# Designing a minibinder against a HicB family antitoxin

The target is a bacterial HicB family antitoxin from a type II toxin-antitoxin system, and the sequence used here may be a single domain of it.

Target sequence: MATQFTAILKKDGDWWIGWIEEVKGVNAQEATKEELIESLREALQDILELNREEARREAIDNYEEVFITT

The starting minibinder, 76 residues long: MQLAVQKDSDGNAYILVKAKDEEEGRRLVERVLEYLEEKGIEVLEIEFNEEGNEAMIRVRGEYYERIQDDLKFILQ

Backbone model:
Amino acid sequence: MATQFTAILKKDGDWWIGWIEEVKGVNAQEATKEELIESLREALQDILELNREEARREAIDNYEEVFITT
Amino acid sequence: MQLAVQKDSDGNAYILVKAKDEEEGRRLVERVLEYLEEKGIEVLEIEFNEEGNEAMIRVRGEYYERIQDDLKFILQ
Repeated sequence: MATQFTAILKKDGDWWIGWIEEVKGVNAQEATKEELIESLREALQDILELNREEARREAIDNYEEVFITT
Repeated sequence: MQLAVQKDSDGNAYILVKAKDEEEGRRLVERVLEYLEEKGIEVLEIEFNEEGNEAMIRVRGEYYERIQDDLKFILQ
């Protein structure tokens, strides 16, 4: 089952802006809604991977990673 | 254009800028810098990738939550 995230999409003048509800600090602005969705997907993926890398760095060694489904 | 923020375990927060080209990237960085100056947040480091369309702006980690809340307004 794929992980699902939720985006807010908002038209601001001639632009579309948006952010992710579940993960603060992921934002984008594009000319169309479709471009905004793709841009948010990319930014979200980047932030999640950076957060995973940082978590691994904090753990250093002798740790396990497991998926938790809600 | 994309604007995000991440925090590391060493007490840093990173504002991440990603744009379609160098010109858009520089303009977005300028908007971020204006925001940081208005809030009195010291910039510790700015780094651009080779293409100039992506940037990382490092600040103290204590500002992470405020920046998280404010990013959507920088784009507006």

The site combines a strand, target residues V26 to E30, with a helical face running from S39 to E58. Target K24 and G25 lie in the loop before that strand, and I17 and W19 sit on another strand.

The binder's first strand pairs with the target's G25, N27 and Q29 through backbone hydrogen bonds, while its even-numbered side chains meet the helical face. The binder's second helix lies against the target's strands and loop.

All structures here, and all judgments of whether a mutation strengthens, weakens or preserves binding, are computed rather than measured. Each candidate is compared with the current lead, which at first is the starting design.

## Q2→L

Following Q2→L, this binder is predicted to bind the target far more weakly. Binder Q2, on the first strand, rests against target S39 and A43 and hydrogen-bonds to target E42. Leucine is similar in size but cannot make that bond, and the complex can no longer be modelled reliably. The amide's bond may therefore be important.

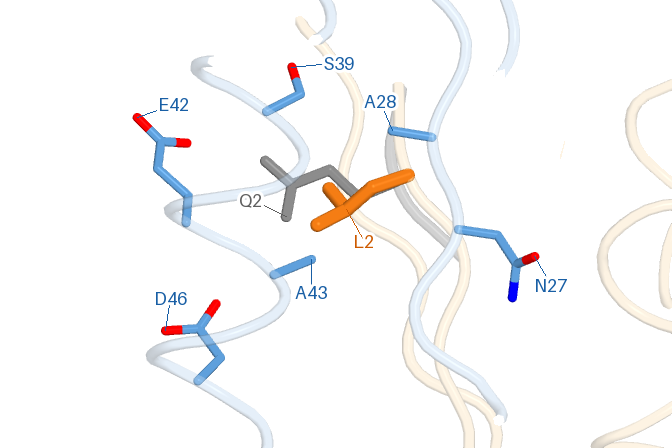
Q2→L near target S39, E42 and A43, with the old side chain in gray, the new one in orange and target residues in blue. Dashes in these pictures mark polar contacts in a single prediction; only those that persist from model to model count as bonds in the text.

## S9→Y

S9→Y: a worse binder, by prediction. In the loop after the first strand, binder S9 hydrogen-bonds to target E54 through both backbone and side chain, and touches target E58. Tyrosine lies against both glutamates but keeps only the backbone bond, suggesting that serine's short reach places a hydroxyl better. Binder D8 also gains a salt bridge to target R57, while approaching the like charge of target E54.

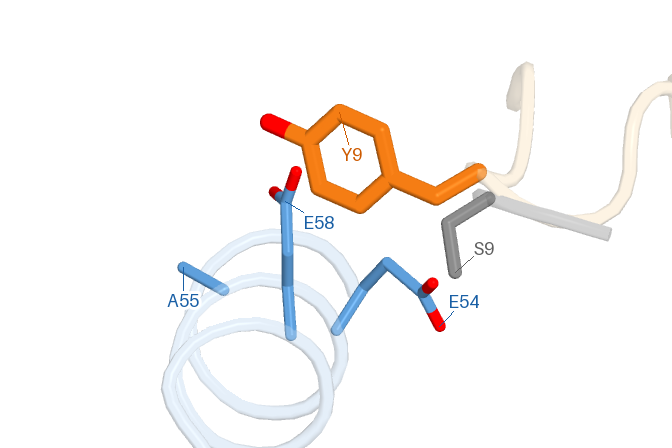
S9→Y beside target E54, A55 and E58.

## Q6→H and L75→S

Predicted binding with Q6→H and L75→S holds about level, and neither is kept. On the binder's first strand, histidine still touches target L50 but loses glutamine's hydrogen bond to its backbone. On the second helix, serine trades leucine's packing along target N27, A28 and Q29 for contact and a hydrogen bond with Q29 alone. Nearby contacts rearrange, with binder F73 reaching target I17 and W19. The mutations could each be harmless, or they could cancel.

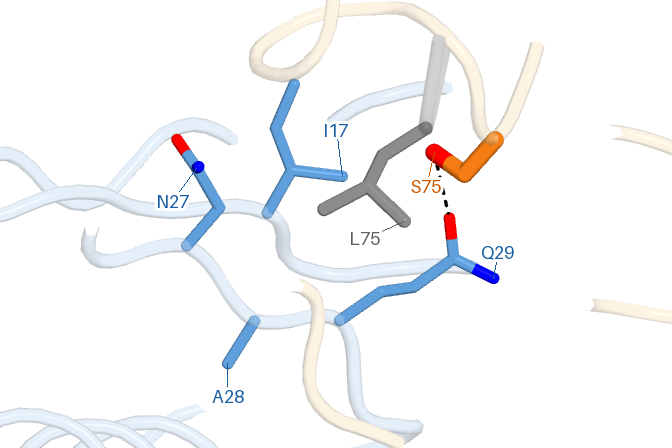
L75→S with target I17, N27, A28 and Q29.

## L16→V

Following L16→V, the binder is expected to bind far more weakly. Binder L16, on the second strand, only grazes target I47 and L50, and valine makes no lasting contact. So small a loss does not explain so large a drop. Leucine may instead support the binder's own fold near the interface.

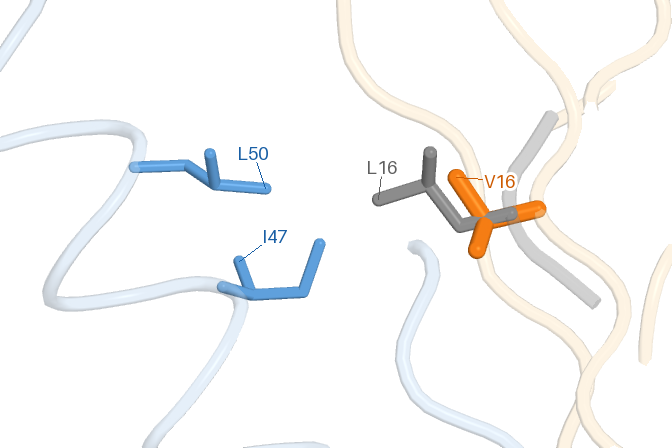
L16→V near target I47 and L50.

## Q2→K

Q2→K: a far worse binder in the prediction. Lysine might seem a natural partner for target E42, yet replacing the glutamine that bonds to it leaves no dependable model of the complex. A complementary charge apparently cannot replace the amide's fit against target S39, E42 and A43.

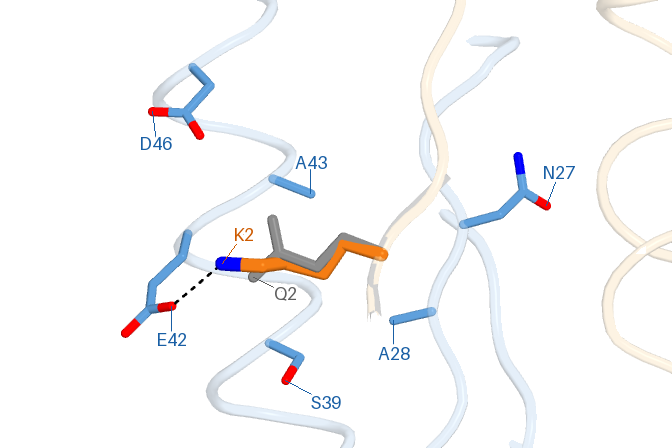
Q2→K with target S39, E42, A43 and D46.

## D69→E

Computed binding with D69→E holds roughly steady, so the current lead stays. Binder D69, on the second helix, forms a salt bridge with target K24. Glutamate preserves the bridge and adds some packing against the lysine. Either acid seems adequate here.

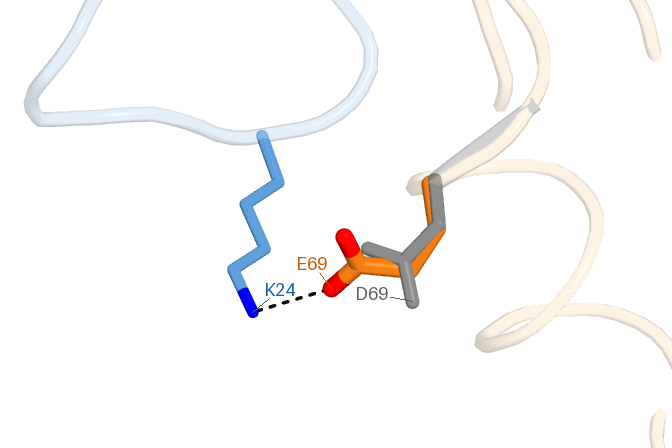
D69→E beside target K24.

## L3→A

Following L3→A, predicted binding is far weaker. Binder position 3 still pairs its backbone with that of target N27, but a further hydrogen bond to N27 disappears. Binder Q6 also stops packing against target L50, and binder D8 moves near target E54 and R57. Since leucine's own bonds use its backbone, its side chain probably matters indirectly, perhaps by holding the first strand in place.

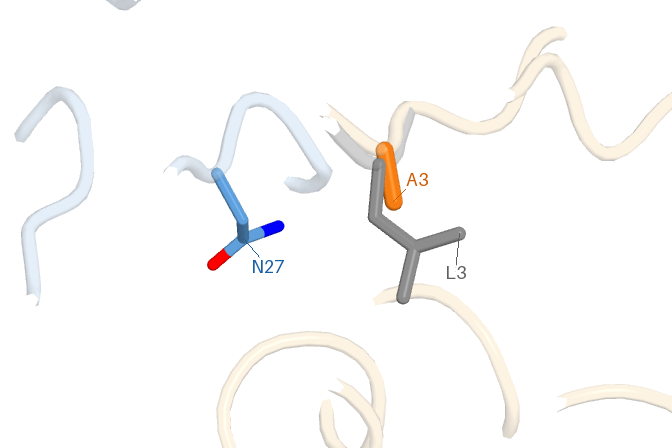
L3→A beside target N27.

## M1→Y

M1→Y: a worse binder, as modelled. At the start of the binder's first strand, tyrosine retains the backbone bonds to target Q29 and E30, and adds packing and a hydrogen bond with Q29. However, binder K18 loses its salt bridge to target D46, and binder D8 presses against target E54 while pairing with target R57. The changes elsewhere may outweigh the local gain.

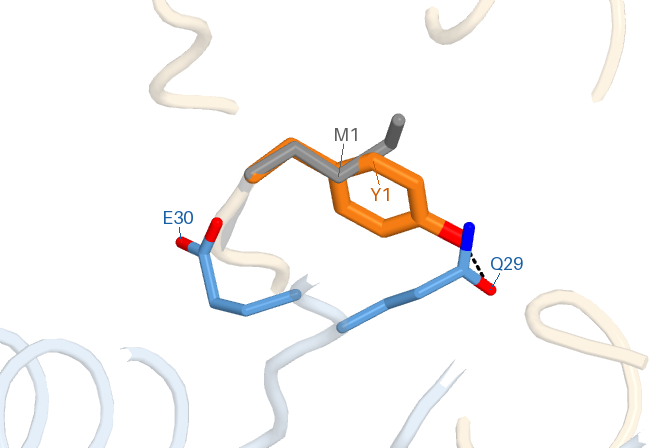
M1→Y with target Q29 and E30.

## Q2→K and L71→D

Predicted binding with Q2→K and L71→D worsens sharply, and no trustworthy bound arrangement emerges. In the current lead, binder Q2 bonds to target E42, and binder L71, on the second helix, lies against target G25 and N27. Because Q2→K alone already causes a large drop, this candidate says little about aspartate at 71.

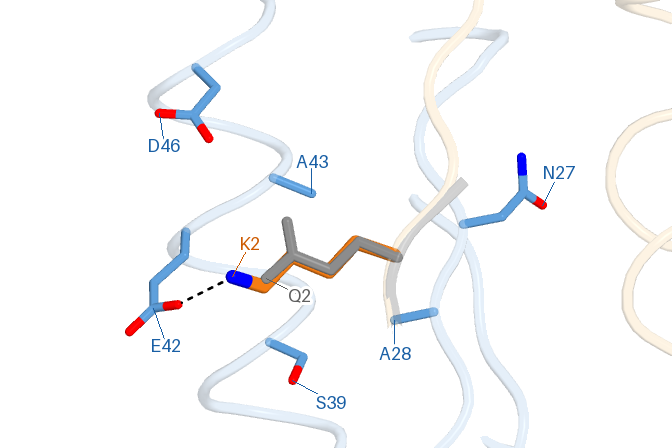
Q2→K near target S39, E42 and A43.

## L75→S

Following L75→S alone, the binder is predicted to bind more weakly. Serine hydrogen-bonds to target D12 but gives up leucine's cover of target N27, A28 and Q29. The binder also loses contacts with target K24, G25 and L50. A small polar group seems a poor substitute for broad nonpolar packing. The earlier level result with Q6→H now suggests that histidine offsets this cost.

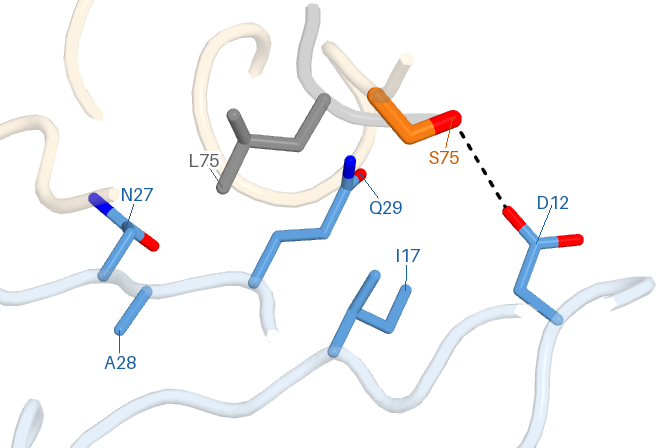
L75→S with target D12, I17, N27, A28 and Q29.

## L3→F

L3→F: a predicted loss in binding. Backbone pairing with target N27 survives, but the additional bond to N27 goes, as does the salt bridge from binder D69 to target K24. Phenylalanine costs less than alanine, so binder position 3 plausibly needs hydrophobic bulk, with leucine's shape fitting best of the three.

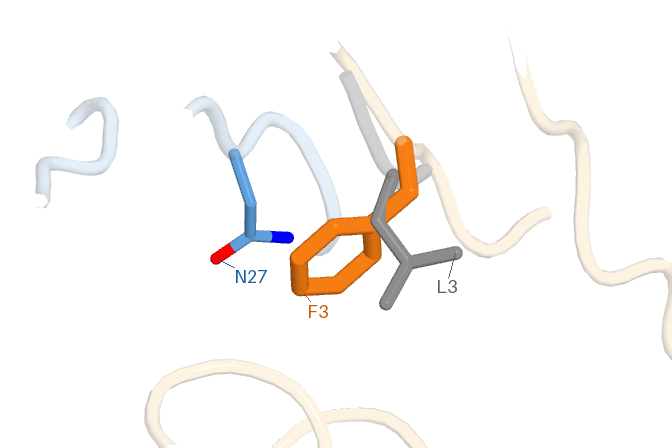
L3→F beside target N27.

## R66→Q and K72→I

Modelled binding with R66→Q and K72→I stays about the same, and the pair is not carried forward. Both sit on the binder's second helix, where position 66 has no persistent target contact before or after. Binder K72 leans on target W19, and isoleucine reaches target I17 as well. The added nonpolar contact brings no evident net benefit, although the two mutations cannot be separated.

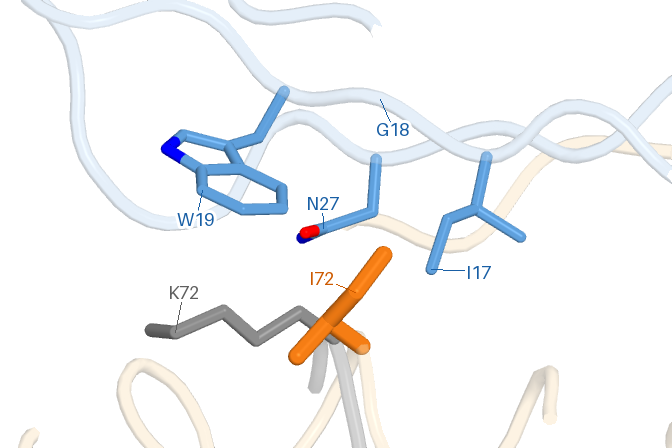
K72→I with target I17, W19 and N27.

## Q68→S

Following Q68→S, the binder is predicted to bind more strongly, and this candidate becomes the current lead. On the second helix, serine touches target K24 just as glutamine does. That lysine's salt bridge shifts from binder D69 to binder E65, so the smaller side chain may let it settle more favorably. Binder L3 also loses its additional bond to target N27, which argues that this bond alone does not explain the results at position 3.

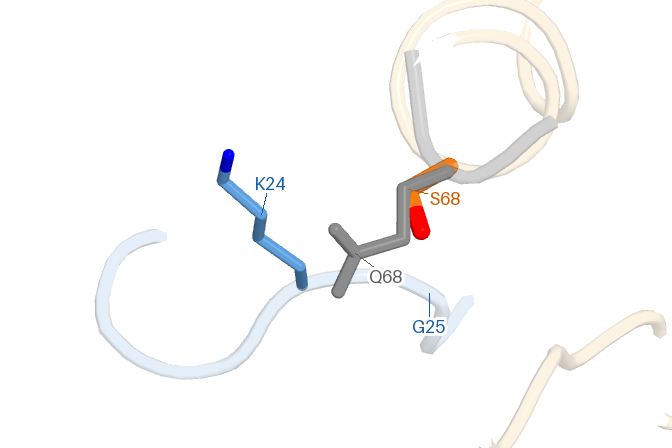
Q68→S beside target K24 and G25.

## Q2→F

Q2→F: a far worse binder, by computation. In the current lead, binder Q2 hydrogen-bonds to target E42 and touches target A43. Phenylalanine contacts target A28, E42 and A43 but cannot form the bond, and binder L75 loses a backbone bond to target Q29. With aliphatic, charged and aromatic replacements all faring badly, this position appears to need glutamine's neutral, hydrogen-bonding tip.

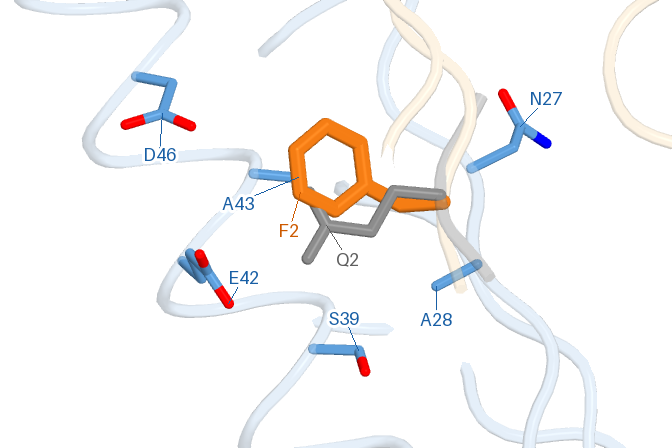
Q2→F with target A28, E42 and A43.

## K72→L

Predicted binding with K72→L worsens. Like isoleucine, leucine keeps contact with target W19 and adds target I17, while here binder L75 loses its backbone bond to target Q29. A small shift of the helix could be responsible, but the contacts do not settle it. In neither candidate does a more hydrophobic residue at 72 bring a gain.

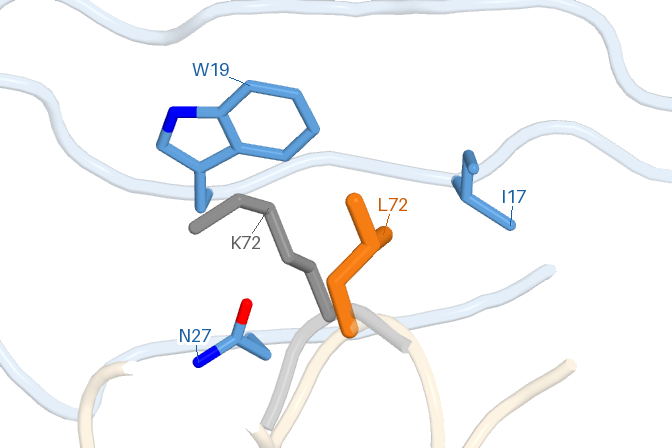
K72→L with target I17, W19 and N27.

## V5→L and Q6→F

Following V5→L and Q6→F, the binder is expected to bind more strongly, and both join Q68→S in the current lead. On the first strand, position 5 keeps its backbone pairing with target G25. Phenylalanine at 6 extends glutamine's contact with target L50 to target E54. An aromatic ring covering leucine and the aliphatic part of glutamate is a plausible source of the gain, but neither mutation is tested alone.

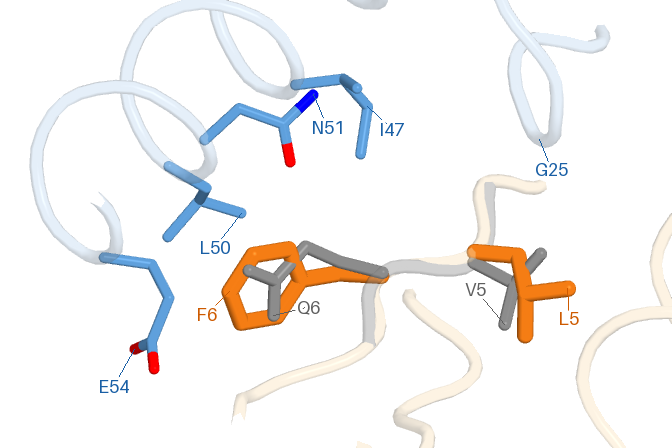
V5→L and Q6→F with target G25, I47, L50, N51 and E54.

## L71→A

L71→A: a better binder in the prediction, and the mutation is carried forward. Binder L71 rests on target G25 and N27, whereas alanine only brushes N27. Meanwhile binder L5 comes to pack against target G25. Trimming the helix side chain may make room for the leucine newly placed on the strand, so the benefit could depend on V5→L.

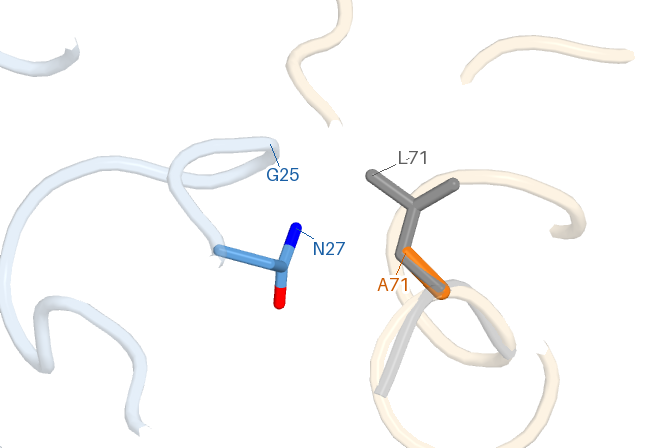
L71→A beside target G25 and N27.

## The resulting design

The best design carries V5→L, Q6→F, Q68→S and L71→A. Its predicted binding is far better than that of the starting design, and its interface is modelled with confidence.

Final sequence: MQLALFKDSDGNAYILVKAKDEEEGRRLVERVLEYLEEKGIEVLEIEFNEEGNEAMIRVRGEYYERISDDAKFILQ

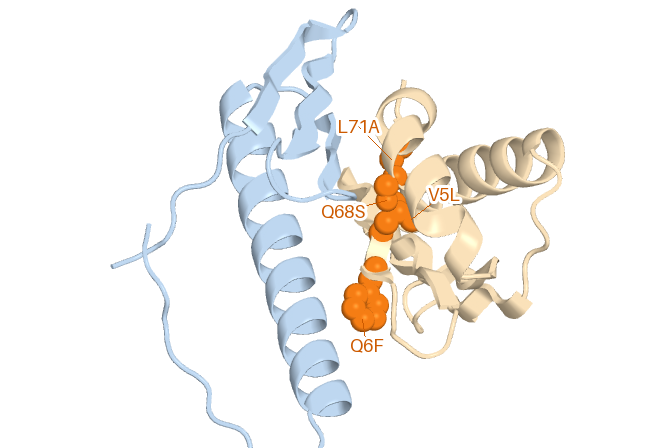
The whole final complex, with the target in pale blue, the binder in pale orange and the side chains from V5→L, Q6→F, Q68→S and L71→A as orange spheres.

## What this target wants from a binder

The predictions favor a binder strand whose positions 1, 3 and 5 pair with the backbone of target Q29, N27 and G25. They favor glutamine at binder position 2, bonding to target S39 and E42, and leucines at 3 and 16, probably as structural support. Leucine at 5 and phenylalanine at 6 are favored together, with the ring over target L50 and E54, and serine at 9 suits target E54 and E58.

On the binder's second helix, the predictions favor small residues at 68 and 71, the latter tested as alanine only alongside L5. The best design also keeps acids near target K24, lysine at 72 against target W19, and leucine at 75 across target N27 to Q29.

They argue against replacing binder Q2, shrinking L3, L16 or L75, placing aromatic rings at 1, 3 or 9, or using leucine at 72. Added contact does not by itself predict stronger binding, so each side chain is best judged together with what it displaces.